# Shaping a nanobody against a STAS domain

The nanobody covers a mostly helical, largely hydrophobic surface, edged by charged side chains, on a STAS domain-containing protein from Hyphomicrobiales.

Target sequence: MPFEVREGVVALKGACTIEEAEALHEAVRDLGDARFDLSGTSYMHTAIVQVILASGGTLAARPAEVDPVLGACLDTLRPA

Starting nanobody: QVQLVESGGGLVQAGGSLRLACIASGRTSDPRVMAWFRQAPGKEREFVAAISWTIGRTYYGESVKGRFTISRDNAKNTVYLQMNRLKPEDTAVYFCAAIVFDFDEDSPFEMKYFWGQGTQVTVSS

Predicted starting complex, target first:
Amino acid sequence: MPFEVREGVVALKGACTIEEAEALHEAVRDLGDARFDLSGTSYMHTAIVQVILASGGTLAARPAEVDPVLGACLDTLRPA
Amino acid sequence: QVQLVESGGGLVQAGGSLRLACIASGRTSDPRVMAWFRQAPGKEREFVAAISWTIGRTYYGESVKGRFTISRDNAKNTVYLQMNRLKPEDTAVYFCAAIVFDFDEDSPFEMKYFWGQGTQVTVSS
Repeated sequence: MPFEVREGVVALKGACTIEEAEALHEAVRDLGDARFDLSGTSYMHTAIVQVILASGGTLAARPAEVDPVLGACLDTLRPA
Repeated sequence: QVQLVESGGGLVQAGGSLRLACIASGRTSDPRVMAWFRQAPGKEREFVAAISWTIGRTYYGESVKGRFTISRDNAKNTVYLQMNRLKPEDTAVYFCAAIVFDFDEDSPFEMKYFWGQGTQVTVSS
């Protein structure tokens, strides 16, 4: 299971592939102030990053490893 | 509708330095990330460096880390790539890229890359 939602925190784990993008989008759509913990990820597809950025949420923790351009894009989120 | 113009390329001997500049103009959409890529003949385009516009955090490809520095001048809408201790392996066309999040009516969120025309860097041995 690539992500968990607990008390407004969305924690992503492991390899987050394109196959999880729709489920993530649905899970965060109604949260209003999602806070993303990406520290447990080993990979993130571009679609996952796009869902996170579109949510209007905040970044609680940066990914340990991510494509450099995608990592720079995630830096545009405000810290939680 | 971001236009990117690179400059500063040329011929340089190994061990030398060059400074590339990329001037962004056009629509006022703020790019979230500016980056440099390079492409040598017969090879795929390779990531070189990126800078996040909001916090100025920089990222580098492993082959250039410690030798290249990306920086920005917000007043001039310009991103620079300082290239030191150049090697023949650095020979390539260098491209500036801007990554913009487009709020297209047909797609709720999309990352778009805008590319310059490229500037040739040639490092002779």

At the start, binder CDR3 lies over target Gln50, Leu53 and Ala54, the framework covers target Pro68 and Val69, and CDR1 and CDR2 meet target Ala72, Cys73, Asp75 and Thr76. Numbering is sequential along each chain, not an antibody scheme, and residues belong to the binder unless marked as the target's.

All structures here are predicted, and every binding outcome is computed from them rather than measured. Each variant is compared with its parent, the best design so far.

## 1. Val33Ile and Met111Ile

Q: What does isoleucine do at these CDR1 and CDR3 positions?

A: With Val33Ile and Met111Ile, the variant is predicted to bind far better and becomes the parent. Position 33 still touches target Ala72 and Cys73. Met111 lay against target Gln50 and Leu70, whereas Ile111 meets target Val49, Gln50, Leu53 and Cys73, and its backbone hydrogen-bonds to that glutamine.

The branched side chain may fit this hydrophobic patch more snugly, though neither substitution is tested alone. The gain comes despite Arg32 leaving target Thr76, and Tyr59 losing both target Pro68 and its hydrogen bond to the target Gly71 backbone.

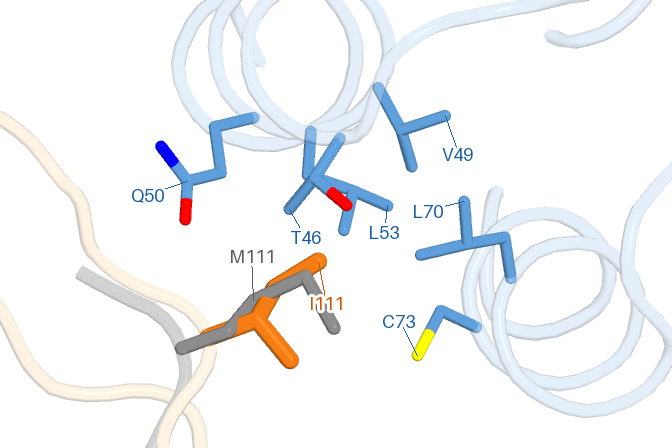
Met111Ile, with the old side chain gray, the new one orange, and target residues including Val49, Gln50, Leu53 and Cys73 blue. Only one of the repeated predictions is pictured each time, with dashes for its possible hydrogen bonds; the description keeps to bonds found in a majority of the models.

## 2. Ser52Val, Ile55Val and Tyr113Asp

Q: How do valines in CDR2 combine with an aspartate in CDR3?

A: Ser52Val, Ile55Val and Tyr113Asp come out far behind in the prediction, with no reliable placement on the target. In the parent, Ser52 grazes target Thr76, Ile55 touches target Asp75, and Tyr113 covers target Val69. Putting a charge beside that valine is a plausible cost.

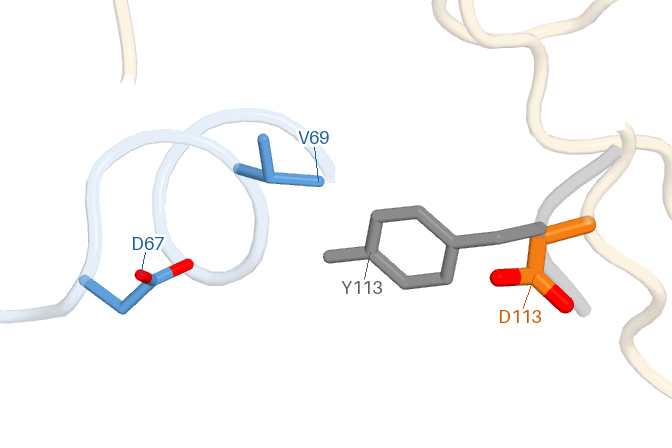
Tyr113Asp overlaid on the parent's pose, near target Asp67 and Val69.

## 3. Tyr59His, Phe101Gln and Phe109Leu

Q: What happens when aromatic residues in CDR2 and CDR3 become smaller?

A: The modelled interface deteriorates sharply with Tyr59His, Phe101Gln and Phe109Leu, and the pose is uncertain. The parent's Tyr59 hydrogen-bonds to target Asp75, Phe101 covers target Leu53, Cys73 and Thr76, and Phe109 meets target Gln50, Leu53 and Ala54. Polar glutamine may replace Phe101 poorly, but its effect is not isolated.

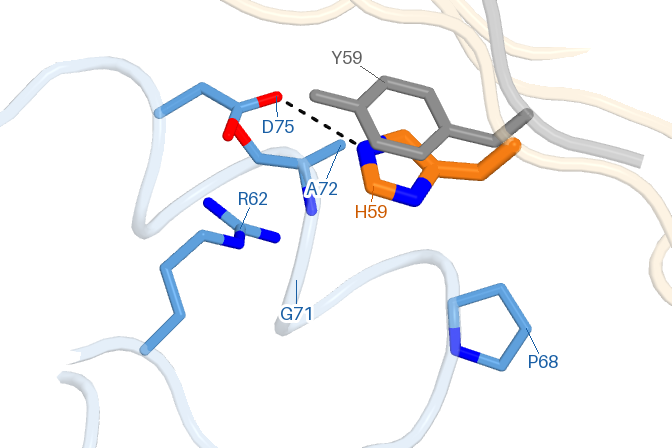
Tyr59His beside target Arg62, Ala72 and Asp75.

## 4. Ile33Val and Ile99Gln

Q: What follows from restoring valine in CDR1 and adding an amide in CDR3?

A: The Ile33Val and Ile99Gln variant is predicted to bind far worse and cannot be placed with confidence. Valine already contacted target Ala72 and Cys73 in the starting design, so suspicion falls more on Gln99, which replaces a hydrophobic partner of target Val69.

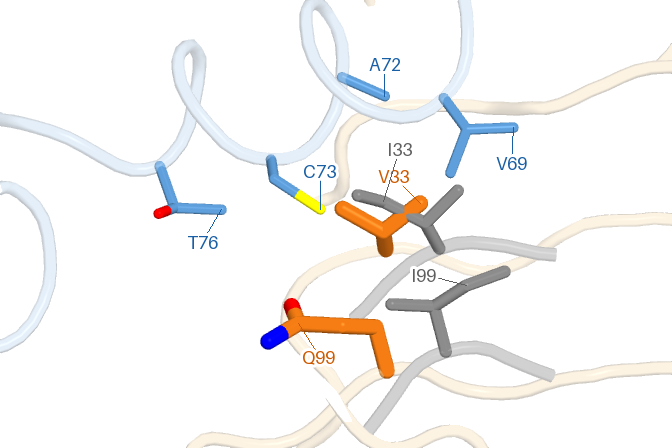
Ile33Val and Ile99Gln near target Val69, Ala72 and Cys73.

## 5. Arg57Lys and Ile111Phe

Q: How does the design respond to a different cation in CDR2 and a ring at position 111?

A: Arg57Lys with Ile111Phe falls far behind in the prediction. Lys57 keeps the salt bridge to target Asp75, while Phe111 retains isoleucine's contacts and adds target Leu70. However, the pose shifts, and Phe109 leaves target Gln50, Leu53 and Ala54 for target Ala47.

The bulkier ring may displace the loop. New contacts, from Phe103 to target Ala54 and from the Glu110 backbone to target Gln50, apparently do not compensate.

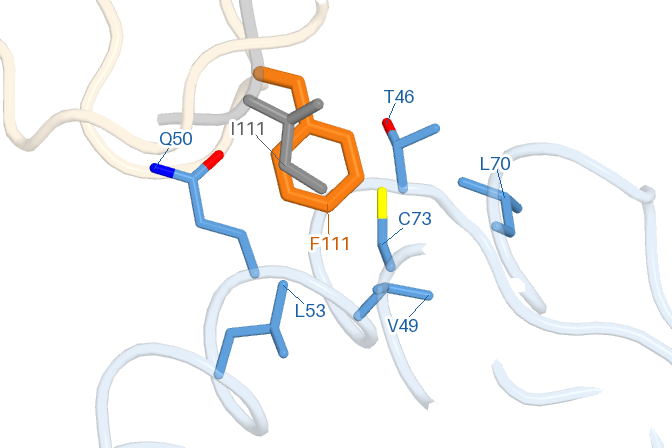
Ile111Phe among target Val49, Gln50, Leu53, Leu70 and Cys73.

## 6. Ile33Leu, Phe109Trp and Glu110Gln

Q: What comes of altered branching, a larger ring and a neutralized charge?

A: Predicted binding is much worse with Ile33Leu, Phe109Trp and Glu110Gln, and no dependable pose emerges. The parent's Glu110 only brushes target Gln50. Tryptophan might crowd target Leu53 and Ala54, or leucine might fit poorly against target Ala72 and Cys73.

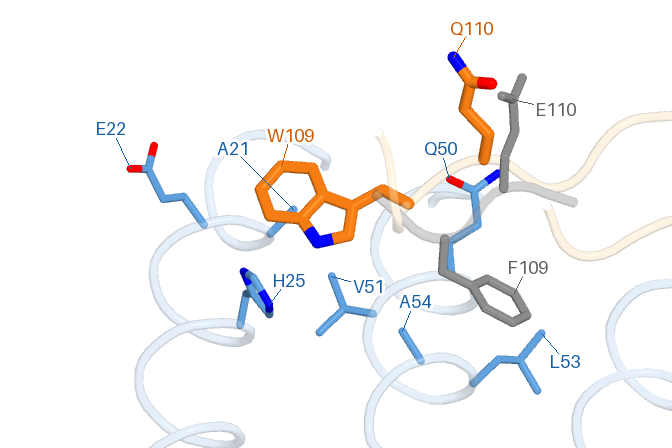
Phe109Trp and Glu110Gln near target His25, Gln50, Leu53 and Ala54.

## 7. Ser52Leu and Tyr59Ile

Q: What if CDR2 exchanges hydroxyl-bearing side chains for aliphatic ones?

A: Ser52Leu and Tyr59Ile make the modelled interface deteriorate greatly, leaving its geometry unresolved. Ser52 had little contact to lose, but Tyr59 rested on target Ala72 and hydrogen-bonded to target Asp75. An isoleucine side chain cannot make that bond, which may contribute.

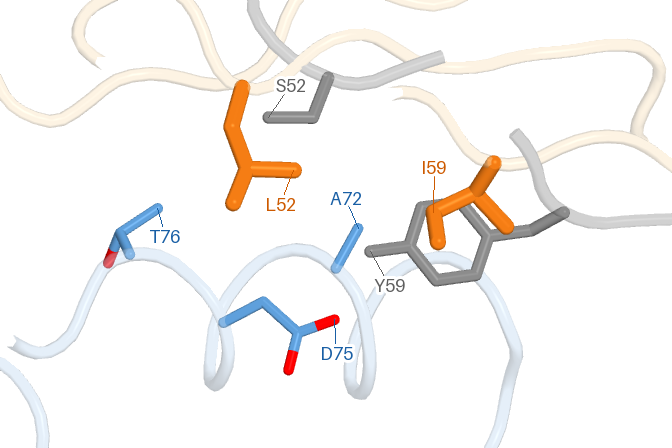
Tyr59Ile and Ser52Leu beside target Ala72, Asp75 and Thr76.

## 8. Ile33His, Ile111Tyr and Tyr113Asp

Q: How do more polar side chains fare at the centre of the site?

A: Ile33His, Ile111Tyr and Tyr113Asp are together predicted to bind far worse, without a trustworthy pose. The replaced residues cover nonpolar surface, including target Ala72, Leu53 and Val69 respectively. Burying polar groups there probably strips away their water with little in return.

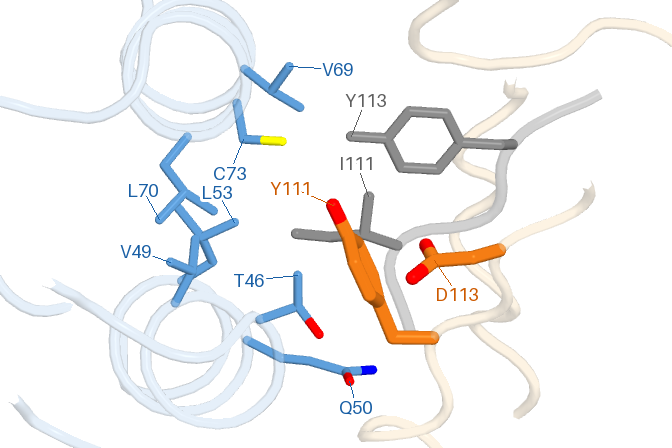
Ile111Tyr and Tyr113Asp near target Gln50, Leu53 and Val69.

## 9. Arg57Gly, Tyr59Val and Phe109Tyr

Q: What is the effect of trimming CDR2 while adding a hydroxyl in CDR3?

A: The prediction puts Arg57Gly, Tyr59Val and Phe109Tyr far behind the parent and settles on no clear pose. Glycine and valine cannot supply the salt bridge and hydrogen bond to target Asp75, a likely cost. The role of the added hydroxyl is unclear.

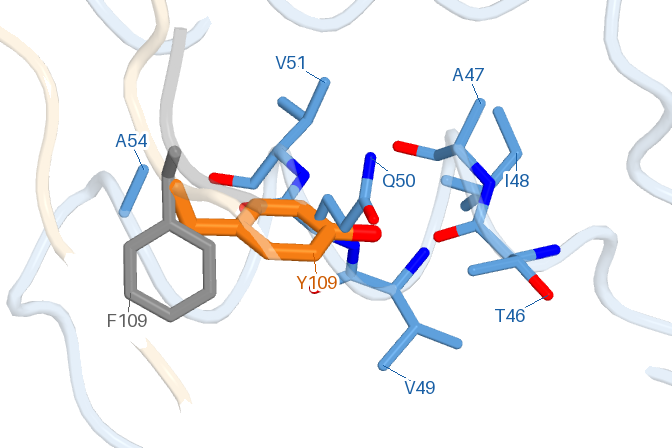
Phe109Tyr overlaid on the parent's pose, near target Ala47, Gln50 and Ala54.

## 10. Ser52Ile and Phe109Leu

Q: What do branched aliphatic residues bring to positions 52 and 109?

A: With Ser52Ile and Phe109Leu, the modelled interface deteriorates sharply. Ile52 reaches target Ala72, Asp75 and Thr76, and Leu109 keeps phenylalanine's partners. Elsewhere, Phe37 and Ile99 lose target Val69, and Ile55 loses target Asp75. In this combination, a local gain may come at the expense of packing around that valine.

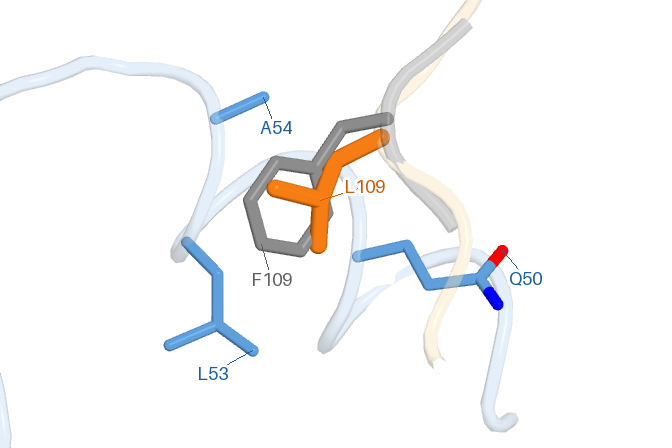
Phe109Leu beside target Gln50, Leu53 and Ala54.

## 11. Ile33Leu and Tyr113Arg

Q: How does leucine in CDR1 pair with arginine in CDR3?

A: Ile33Leu with Tyr113Arg is predicted to bind much worse, and its placement is uncertain. Arginine brings a charge where tyrosine covered target Val69, while leucine changes the shape facing target Ala72 and Cys73. Either could be responsible.

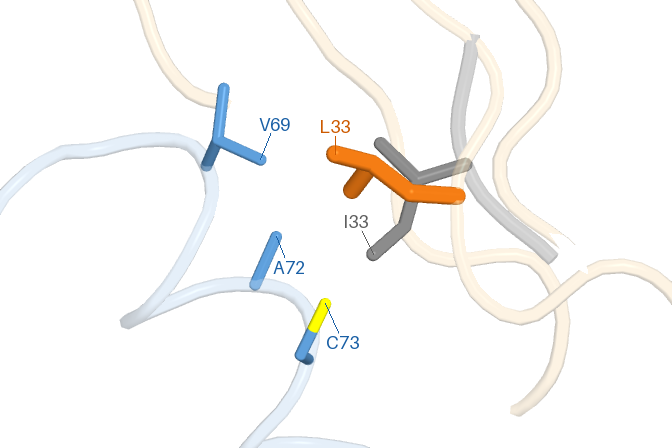
Ile33Leu near target Val69, Ala72 and Cys73.

## 12. Ile99Leu, Phe101Gln and Tyr113Phe

Q: What happens when conservative CDR3 substitutions accompany a polar one?

A: Ile99Leu, Phe101Gln and Tyr113Phe come out far behind in the prediction, with no convincing pose. Positions 99 and 113, which faced target Val69, remain hydrophobic. Losing the ring over target Leu53 and Cys73 is the larger chemical change, shared with variant 3, but again it is not tested alone.

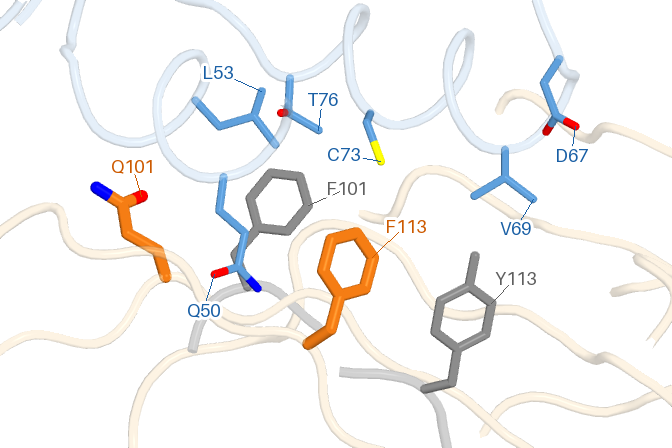
Phe101Gln and Tyr113Phe near target Leu53, Val69, Cys73 and Thr76.

## 13. Tyr59Trp and Phe101Ile

Q: What results from enlarging one aromatic residue and making another aliphatic?

A: Far worse binding is predicted for Tyr59Trp and Phe101Ile, and the complex is poorly defined. Tryptophan lacks the hydroxyl that tyrosine offers target Asp75. Isoleucine, though hydrophobic, may not span target Leu53, Cys73 and Thr76 as the ring does.

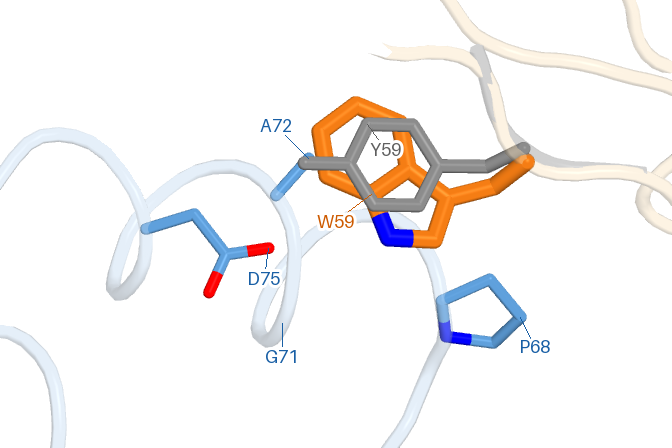
Tyr59Trp overlaid on the parent's pose, near target Gly71, Ala72 and Asp75.

## 14. Tyr59Trp and Ile111Phe

Q: How does extra bulk in both CDR2 and CDR3 affect the fit?

A: Under Tyr59Trp and Ile111Phe, the modelled interface deteriorates greatly and no firm pose remains. Crowding near target Ala72 and Leu53 is possible. Each substitution has also fared poorly with another partner, which suggests, without proving, that these positions have little spare room.

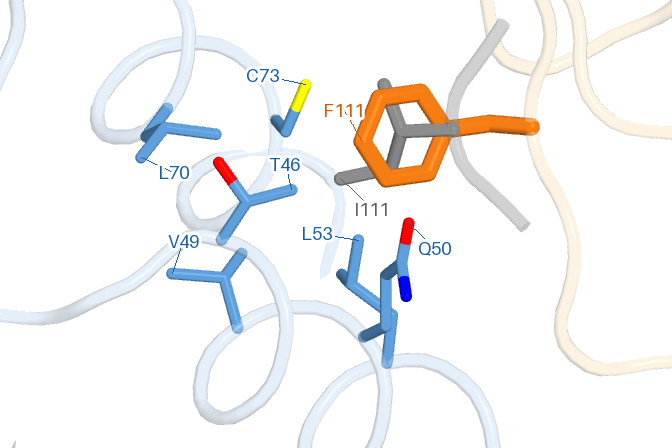
Ile111Phe overlaid on the parent's pose, among target Val49, Gln50, Leu53 and Cys73.

## 15. Arg57Tyr, Tyr59Arg and Phe109Leu

Q: What if arginine and tyrosine trade places in CDR2, with leucine at position 109?

A: Arg57Tyr, Tyr59Arg and Phe109Leu land far behind in the prediction. Tyr57 hydrogen-bonds to target Arg62, while Arg59 inherits both the salt bridge to target Asp75 and the like-charge proximity to target Arg62. Leu109 keeps the old contacts and adds a backbone hydrogen bond to target Gln50. Ile33 gains target Thr76, and Ile55 loses target Asp75. These contacts do not explain so large a drop.

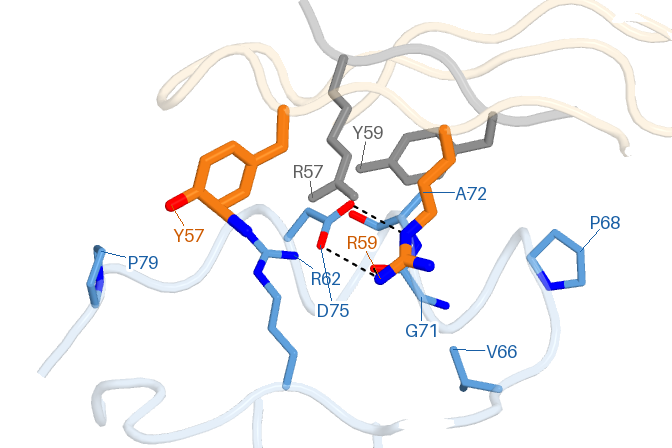
Tyr59Arg and Arg57Tyr near target Arg62, Gly71, Ala72 and Asp75.

## 16. Pro31Ile and Phe109Leu

Q: How does leucine at position 109 fare when a CDR1 proline is also replaced?

A: The Pro31Ile and Phe109Leu variant is predicted to bind better and becomes the parent. Neither residue at position 31 makes a lasting target contact, Leu109 still meets target Gln50, Leu53 and Ala54, and Ile55 loses target Asp75.

The contacts leave the gain unexplained. Since Phe109Leu also appears in variants that fell behind, context seems to matter, and removing proline's backbone constraint may let CDR1 settle differently.

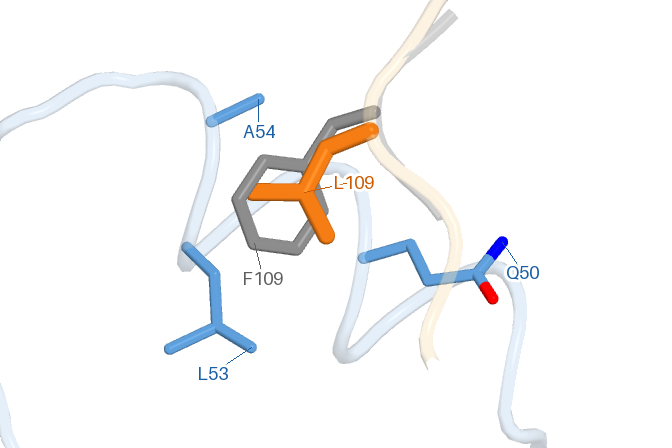
Phe109Leu with target Gln50, Leu53 and Ala54.

## 17. Ser52Ile, Ser107Tyr and Pro108Arg

Q: What do larger side chains do at positions without stable target contacts?

A: The modelled interface improves with Ser52Ile, Ser107Tyr and Pro108Arg, and all are carried forward. Ile52 lies against target Ala72, Asp75 and Thr76. In CDR3, Tyr107 rests on target Arg29, while Arg108 touches target His25 and forms a salt bridge with target Glu22. Unchanged Asp106 gains a salt bridge to target Arg29 and a backbone hydrogen bond to target His25.

Reaching another helix with complementary charges plausibly helps, though the credit cannot be divided. Unlike in variant 10, Ile52 now coexists with intact packing around target Val69.

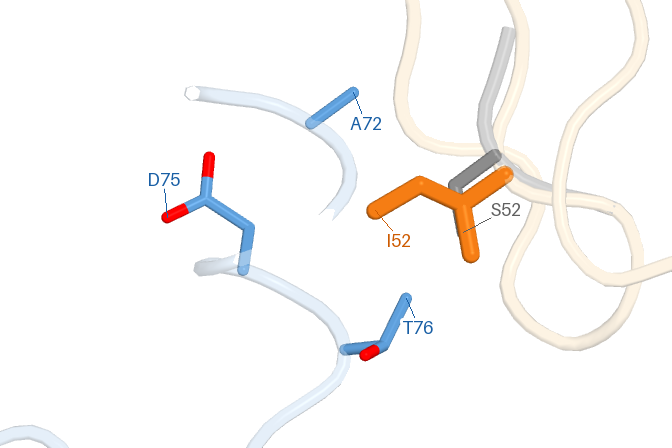
Ser52Ile beside target Ala72, Asp75 and Thr76.

## 18. Ile99Trp and Ile111Thr

Q: What happens when one CDR3 isoleucine grows and another turns polar?

A: Ile99Trp with Ile111Thr is predicted to bind far worse and has no reliable pose. Tryptophan may be too large beside target Val69. Threonine keeps isoleucine's branching but offers less hydrophobic surface to target Val49, Leu53 and Cys73.

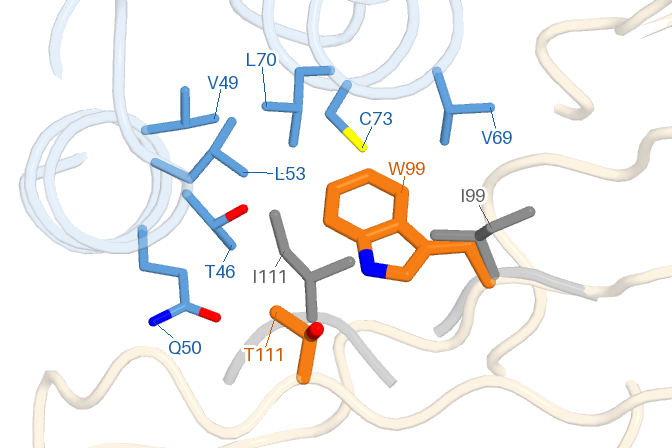
Ile111Thr and Ile99Trp overlaid on the parent's pose, near target Val49, Leu53, Val69 and Cys73.

## What the target wants

Variant 17 is the best overall and is predicted to bind far better than the start. It carries Pro31Ile, Val33Ile, Ser52Ile, Ser107Tyr, Pro108Arg, Phe109Leu and Met111Ile.

Final nanobody: QVQLVESGGGLVQAGGSLRLACIASGRTSDIRIMAWFRQAPGKEREFVAAIIWTIGRTYYGESVKGRFTISRDNAKNTVYLQMNRLKPEDTAVYFCAAIVFDFDEDYRLEIKYFWGQGTQVTVSS

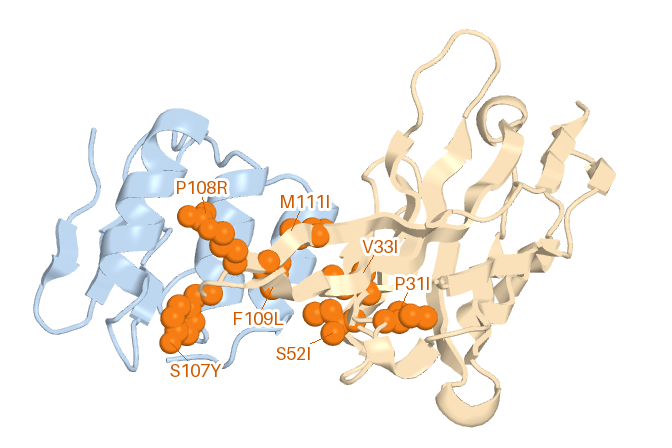
The final complex, with the target pale blue, the binder pale orange and side chains that differ from the start as orange spheres.

The predictions favor a closely fitted hydrophobic centre. Phe101, Leu109 and Ile111 gather around target Leu53, while Ile33 and Ile52 cover target Ala72. Framework Phe37 and Phe47 join Ile99 and Tyr113 around target Val69.

At the edges, they favor complementary polar groups: Arg57 and Tyr59 for target Asp75, Arg108 for target Glu22, and Asp106, alongside aromatic Tyr107, for target Arg29.

They disfavor variants that put polar or charged residues in the centre, add bulky rings at positions 99 or 111, or replace Tyr59. Because substitutions always came in combination, these preferences are inferences, and an added contact is best judged together with what is lost elsewhere.